The target was the inaD-like protein from Laurasiatheria, possibly a single domain of it.

Target sequence: MGPRTVEIIREPSDALGISIAGGKGSPLGDIPIFIAMIQASGVAARTQKLKVGDRIVSINGQPLDGLSHADVVNLLKNAYGRIILQVP

Starting nanobody, numbered sequentially along the chain: QVQLVESGGGLVQAGGSLRLSCAASGSTFPFDLMGWYRQAPGKQRDFLAVIHLGGNAVYADSVKGRFTISRDNAKNTAYLQMNSLKVEDTAVYYCAAAYLGPNSKAYWGQGTQVTVSS

Folding the sequences together gives this model.
């Protein structure tokens, strides 16, 4: 399955509604960043284009390779407006 | 308290198959994540696969297509089916598990030896 791009529109009052696992400093070590949970009430769920287990390789063009778990959490927490995820 | 015990390792000929099991005890709730890793002598521990409580899995590119992770949540057990084994798959295989959350920690098994002969 080839790479795909998922677009999420997040207004200031929206919750994104995803949790990730992996990345440097995570409990299971430096493993790929992937979606570990999708909250039904969040804007990510409304796209219907994401699932638990999807790897994320970039957010708005920022590659995630080499980033810590915390860095990626902060990128997602602070992302608003048009959010573009690359999923391989 | 929490213990992970790997089993199913051993000696196998190249091209053969093995199925590893990892049984967790000391916890009544299934782990959010269970995974398999391996370490060959003189090398760093390699990630192989991880499976979420809901059944979705993520694999390292090096084993995609040959290895399959699965789990039985009722038994709190993860499995690694290894097919088309190669000599370079020789390593100690470790099971790991974690809950998701801010204070989560990983639990690790003691490992099981897999030796692939030509």
């Amino acid at each position: 399955m080839g790479p795909r791009t998922v677009e999420i529109i997040r207004e200031p009052s929206d919750a994104l509604g995803i949790s990730i696992a992996g990345g440097k400093g995570s409990p299971l070590g430096d493993i790929p960043i992937f979606i570990a949970m999708i909250q039904a009430s969040g804007v990510a769920a409304r796209t219907q284009k994401l699932k638990v287990g999807d790897r994320i390789v970039s957010i708005n063009g920022q590659p995630l390779d080499g980033l810590s778990h915390a860095d990626v959490v902060n990128l997602l927490k602070n992302a608003y407006g048009r959010i573009i995820l690359q999923v391989p | 308290q929490v213990q992970l015990v790997e089993s199913g390792g051993g000696l196998v000929q190249a091209g053969g198959s093995l199925r590893l099991s990892c049984a967790a005890s000391g916890s009544t709730f299934p782990f959010d994540l269970m995974g398999w890793y391996r370490q060959a002598p003189g090398k760093q521990r390699d990630f192989l696969a991880v499976i979420h409580l809901g059944g979705n899995a993520v694999y390292a590119d090096s084993v995609k297509g040959r290895f399959t992770i699965s789990r039985d949540n009722a038994k709190n057990t993860a499995y690694l089916q290894m097919n088309s084994l190669k000599v370079e798959d020789t390593a100690v295989y470790y099971c790991a598990a974690a809950y998701l959350g801010p204070n989560s920690k990983a639990y690790w098994g003691q490992g099981t030896q897999v030796t692939v002969s030509s």

All structures and binding effects described here were predicted from modelled interfaces, and none was measured.

The first design made three substitutions in the nanobody: V to I at position 50, V to T at position 58 and K to N at position 105. The combination was computed to be unfavorable. In the starting complex, V50 and V58 of CDR2 both rested against the target's F34, with V58 also reaching P32, G53 and R55, while K105 in CDR3 only grazed the target's P27. The variant could not be placed with confidence. Extra bulk or a new hydroxyl beside F34 may have disturbed the fit, but no single substitution could be blamed.

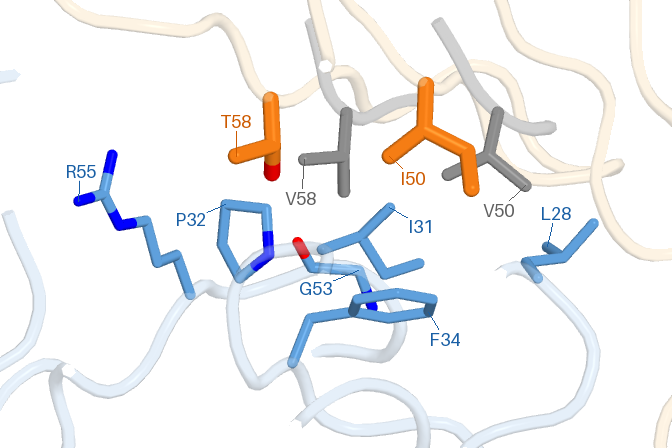
V to T at position 58 and V to I at position 50 near target P32, F34, G53 and R55, with old side chains in gray, new ones in orange and target residues in blue. The close-ups each come from a single predicted structure, whose polar contacts are dashed; the text follows the consensus of the predictions, so the two can differ.

Substituting V to D at position 58 alone was expected to hurt. It left no reliable binding pose. Although the target's R55 might seem a natural partner for aspartate, valine had also covered P32 and F34, and stripping water from a carboxylate next to those nonpolar rings probably cost more than a salt bridge could repay.

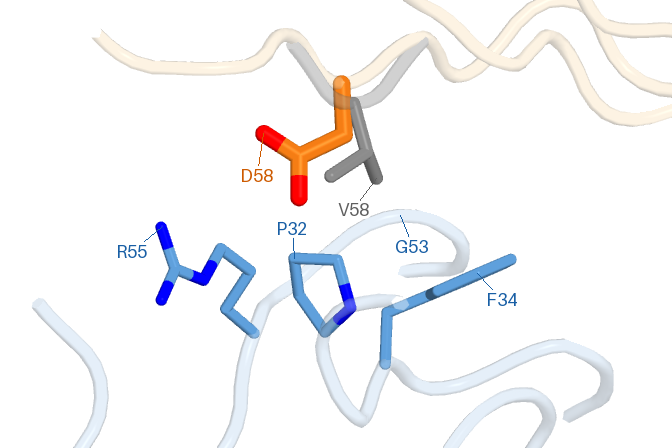
V to D at position 58, laid onto the earlier pose, with target P32, F34, G53 and R55.

A to I at position 96, at the base of CDR3, was disfavored by the calculation. The alanine had made only marginal contact with the target's L28, and with isoleucine the model settled on no convincing complex. A light contact need not mean spare room, and the branched side chain may have crowded L28 or its nanobody neighbors.

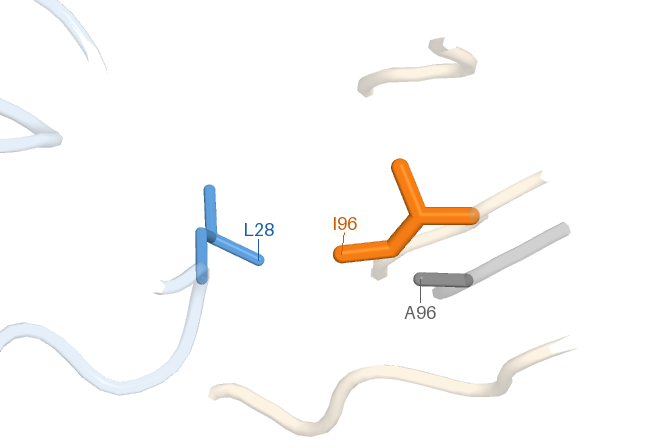
A to I at position 96, beside target L28.

In CDR2, H to M at position 52 outperformed the starting nanobody in silico and became the working design. Histidine had hydrogen-bonded to the backbone of the target's A36 and packed against A36 and V52. Methionine gave up the bond and lay across the target's F34, V52 and G53. A flexible, nonpolar side chain seemingly suited this largely hydrophobic surface better than a polar ring did.

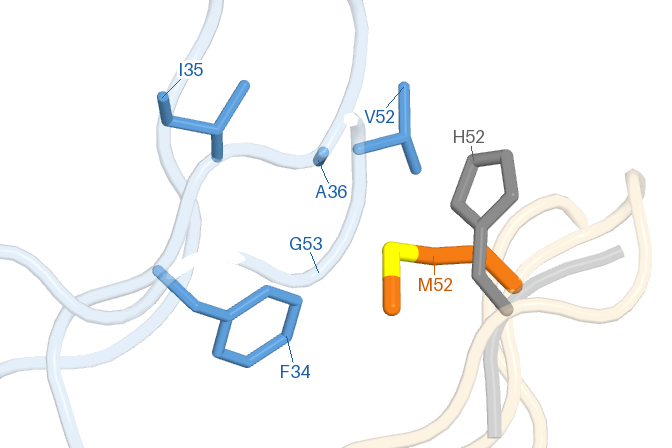
H to M at position 52, among target F34, A36, V52 and G53.

Next came S to V at position 104 in CDR3, which was predicted to be deleterious. Valine turned serine's glancing touch on the target's P27 into real packing, but the nanobody's L100 lost its contact with the target's A36. The local gain may have come at the price of shifting the loop.

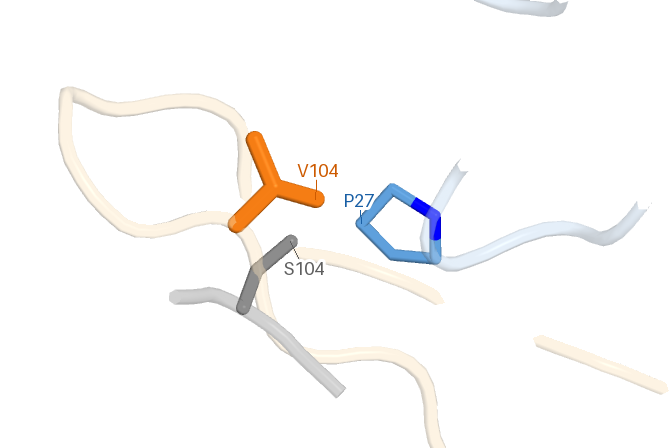
S to V at position 104, next to target P27.

The following design combined N to E at position 56, A to E at position 98 and S to K at position 104. It was favored by the calculation, and all three substitutions entered the working design. In CDR2, E56 still packed against the target's V52 but lacked asparagine's hydrogen bond to that residue's backbone. In CDR3, E98 reached the target's P27 as well as L28, which alanine had already touched, and K104 lay against P27 and hydrogen-bonded to the target's H69.

Elsewhere, the nanobody's W108 gained contact with L28, while its L33, M52 and V58 lost the target's F34, G53 and R55, respectively. Contact thus moved toward the loop carrying P27 and L28, where the carbon stems of glutamate and lysine could pack, though the gain could not be assigned to one substitution.

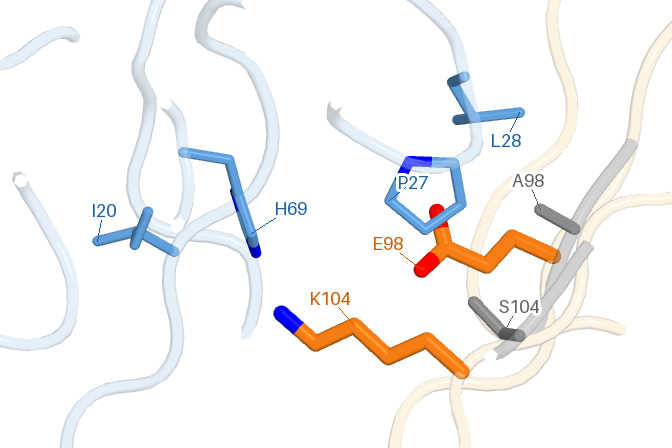
A to E at position 98 and S to K at position 104, with target P27, L28 and H69.

With A to S at position 96, the nanobody underperformed the working design in silico. Serine brushed the target's L28 much as alanine had, but the framework residue Y37 stopped packing against that leucine. Even a small hydroxyl appeared to unsettle this nonpolar corner.

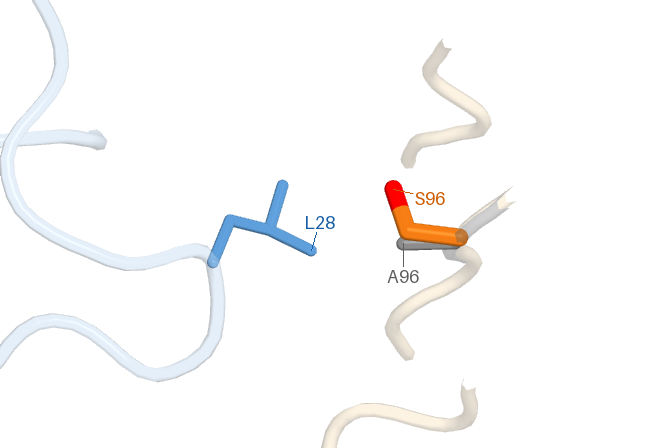
A to S at position 96, beside target L28.

Reverting E to A at position 98 was predicted to be neutral, and the working design kept its glutamate. Alanine held on to the target's L28 but not P27. The nanobody's K104 lost its contacts with P27 and H69, and W108 left L28, while L33 and V58 recovered the target's F34 and R55. The two arrangements seemed to be an even trade, suggesting that neither the glutamate nor the hydrogen bond to H69 was essential.

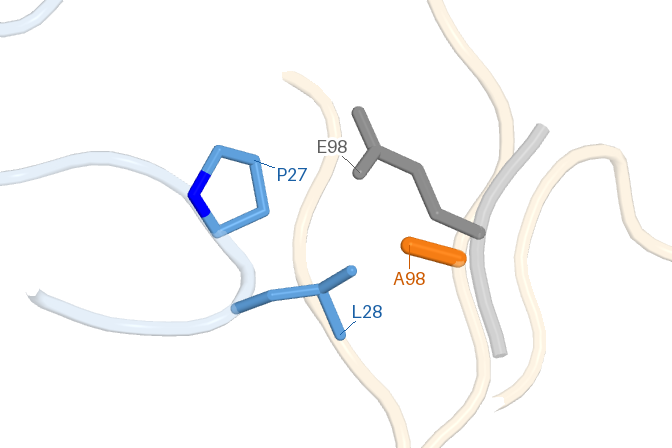
E to A at position 98, with target P27 and L28.

L to W at position 33, in CDR1, was computed to be strongly unfavorable. Leucine had packed against the target's L28, whereas the tryptophan variant had no dependable pose. Both side chains are hydrophobic, so the likely trouble was an indole ring too large for the space.

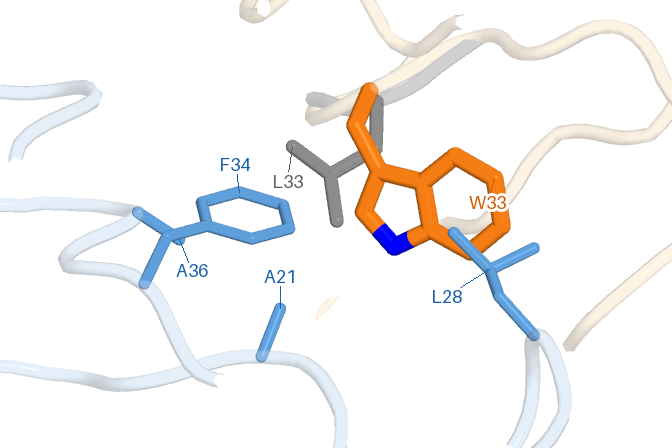
L to W at position 33, laid onto the earlier pose, with target A21, L28, F34 and A36.

Another design brought together E to Y at position 56, A to L at position 97 and K to Q at position 104. This set was expected to hurt substantially. Beforehand, E56 had rested on the target's V52, A97 had skimmed L28, and K104 had engaged P27 and H69. Afterward the complex could not be modelled confidently. Added bulk at 56 or 97 was a plausible cause, but the effects could not be separated.

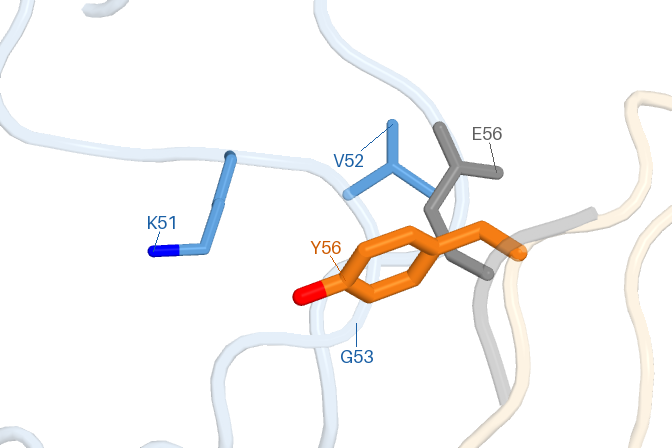
E to Y at position 56, near target K51, V52 and G53.

The calculation heavily disfavored A to T at position 96. Alanine's light touch on the target's L28 gave way to an uncertain pose. Threonine combines isoleucine's branching with serine's hydroxyl, and together the three results suggested a site that needed to be both small and nonpolar.

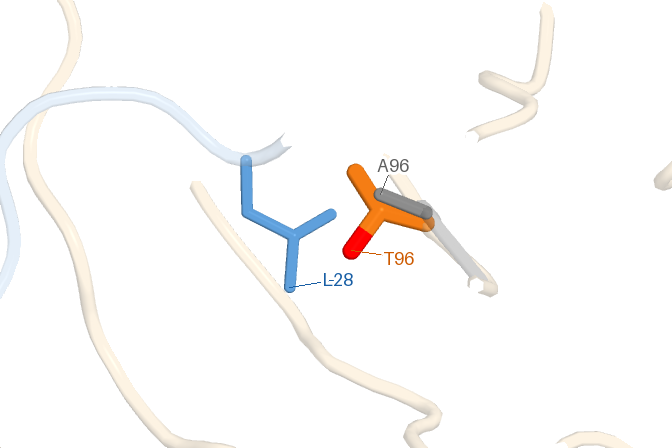
A to T at position 96, beside target L28.

E to W at position 98 was predicted to be highly deleterious. Tryptophan retained the packing against the target's P27 and L28 and even added a hydrogen bond to the P27 backbone, while the nanobody's M52 regained G53. However, its A106 lost P27, W108 lost L28 and K104 lost the bond to H69. The large ring may have displaced its neighbors, although the contacts did not fully explain the size of the penalty, since the latter two losses had been tolerated with alanine.

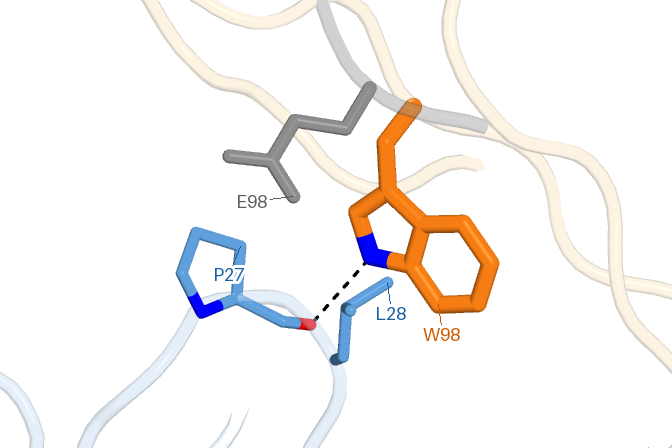
E to W at position 98, against target P27 and L28.

Changing M to D at position 52 was computed to be very unfavorable. Methionine had covered the target's F34 and V52, and with aspartate no trustworthy pose emerged. As at position 58, a short, charged side chain was probably a poor match for the nonpolar surface around F34.

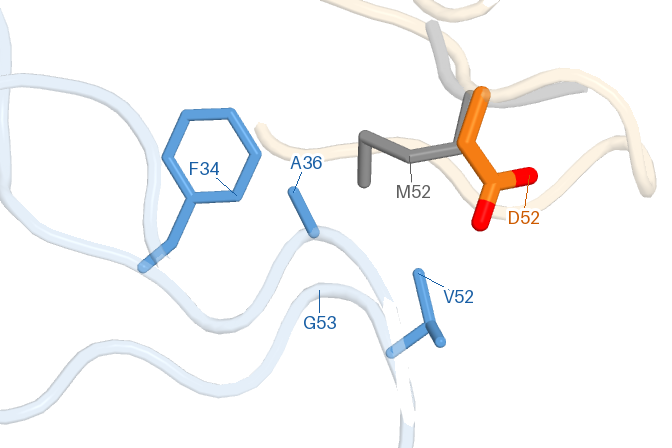
M to D at position 52, with target F34, A36, V52 and G53.

In CDR1, D to G at position 32 underperformed in silico. Aspartate had only brushed the target's M37, and glycine made no consistent contact. The nanobody's L33, M52 and V58 regained the target's F34, G53 and R55, so lost packing was a poor explanation. The aspartate may instead have helped to shape its own loop.

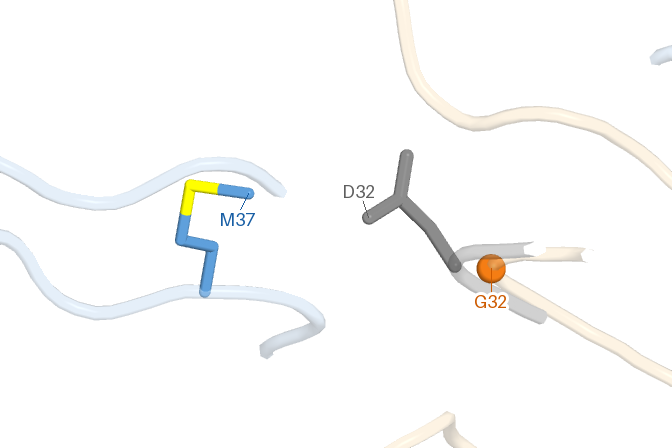
D to G at position 32, near target M37.

Reversing the charge with E to R at position 98 was expected to hurt. Arginine packed against the target's P27 and L28, as glutamate had. The nanobody's M52 picked up G53 and its V58 picked up P32 and R55, while K104 lost the bond to H69 and W108 lost L28. Alanine had caused similar shifts without penalty, so arginine's length, or its positive charge near the nanobody's K104, was a likelier cause.

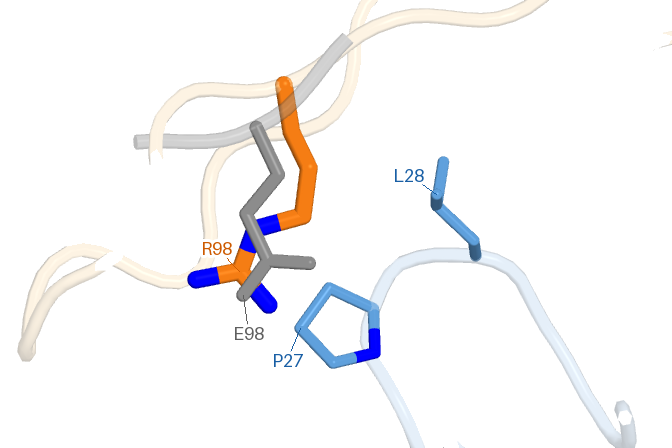
E to R at position 98, against target P27 and L28.

M to A at position 52 was predicted to be beneficial and was carried into the working design. Where methionine had packed against the target's F34 and V52, alanine merely grazed A36 and V52. Meanwhile the nanobody's L33 gained contacts with both F34 and A36. Trimming the side chain apparently let that leucine settle onto the target. Alongside histidine, methionine and aspartate, this suggested that position 52 did best when nonpolar and unobtrusive.

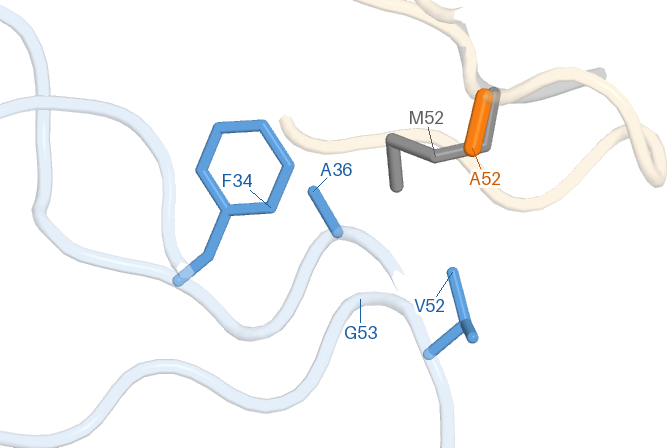
M to A at position 52, with target F34, A36, V52 and G53.

L to R at position 33 was sharply disfavored by the calculation. The leucine now bridged the target's L28, F34 and A36, and replacing it left the binding mode unresolved. Arginine would bring both length and charge into a hydrophobic spot that had also failed to accommodate tryptophan.

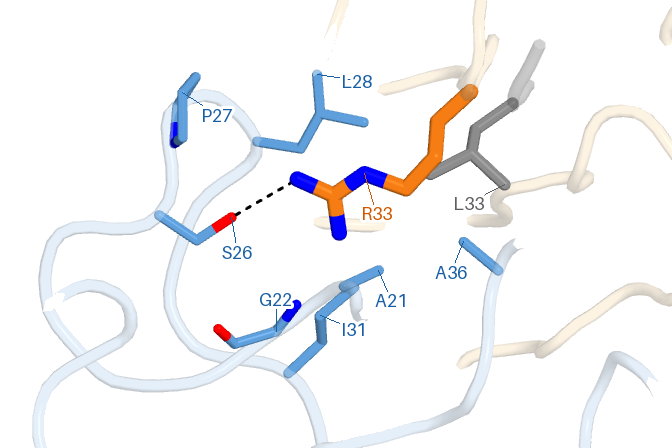
L to R at position 33, with target A21, P27, L28, I31 and A36.

The substitution D to A at position 32 was computed to be unfavorable. Like glycine, alanine lost the faint contact with the target's M37. Since alanine is much less flexible than glycine, the shared penalty pointed to some role of the aspartate side chain itself, though the contacts did not reveal it.

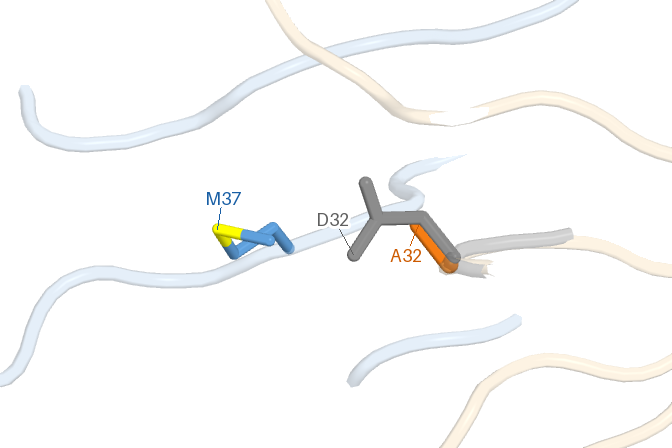
D to A at position 32, near target M37.

Returning K to S at position 104 was predicted to make little difference, and lysine was retained. In this working design it packed against the target's P27 without the earlier bond to H69, and serine only skimmed P27. That packing seemed to be worth little, in keeping with valine's failure to profit from it.

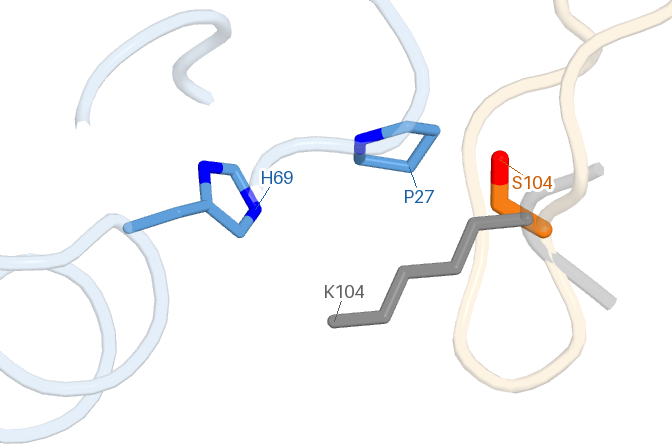
K to S at position 104, with target P27 and H69.

The best design overall therefore carried H to A at position 52, N to E at position 56, A to E at position 98 and S to K at position 104. It far outperformed the starting nanobody in silico, although its modelled interface was only moderately confident.

Final sequence: QVQLVESGGGLVQAGGSLRLSCAASGSTFPFDLMGWYRQAPGKQRDFLAVIALGGEAVYADSVKGRFTISRDNAKNTAYLQMNSLKVEDTAVYYCAAEYLGPNKKAYWGQGTQVTVSS

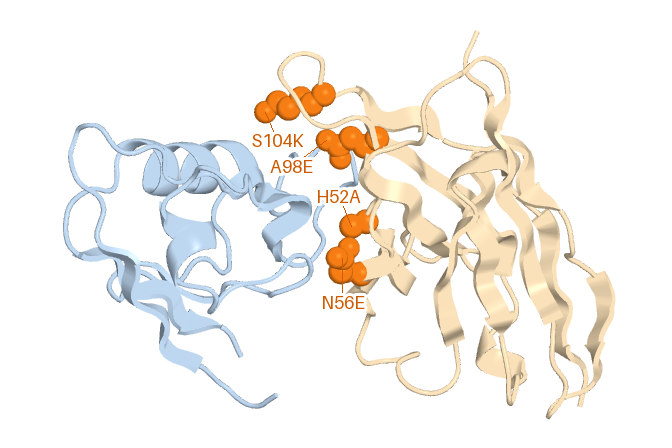
The whole final complex, with the target in pale blue, the nanobody in pale orange and the side chains that differ from the start as orange spheres.

The predictions favored a binder that fitted closely around two mostly nonpolar parts of this target. On the loop bearing P27, L28, I31 and P32, the nanobody's Y37 hydrogen-bonded to the L28 backbone and packed against I31, F47 covered I31 and P32, and E98, A106 and W108 gathered around P27 and L28. On the strand bearing F34, A36 and M37, the nanobody's V50 and V58 met F34, and L100 met A36 and M37. Its L33 linked the two parts. Positions 37, 47, 100, 106 and 108 were never varied, so their roles rested on modelled contacts alone.

Among the side chains tried, the calculations preferred leucine at 33, valine at 58, alanine at 52 and 96, and aspartate at 32. They accepted glutamate or alanine at 98 and lysine or serine at 104, while glutamate at 56, against the target's V52, was favored only as part of a group. They argued against charge at 33, 52 or 58, against tryptophan or arginine at 33 or 98, against branching or a hydroxyl at 96, and against valine at 104. Overall, the predictions favored modest side chains that left their neighbors room to pack, even at the cost of a hydrogen bond.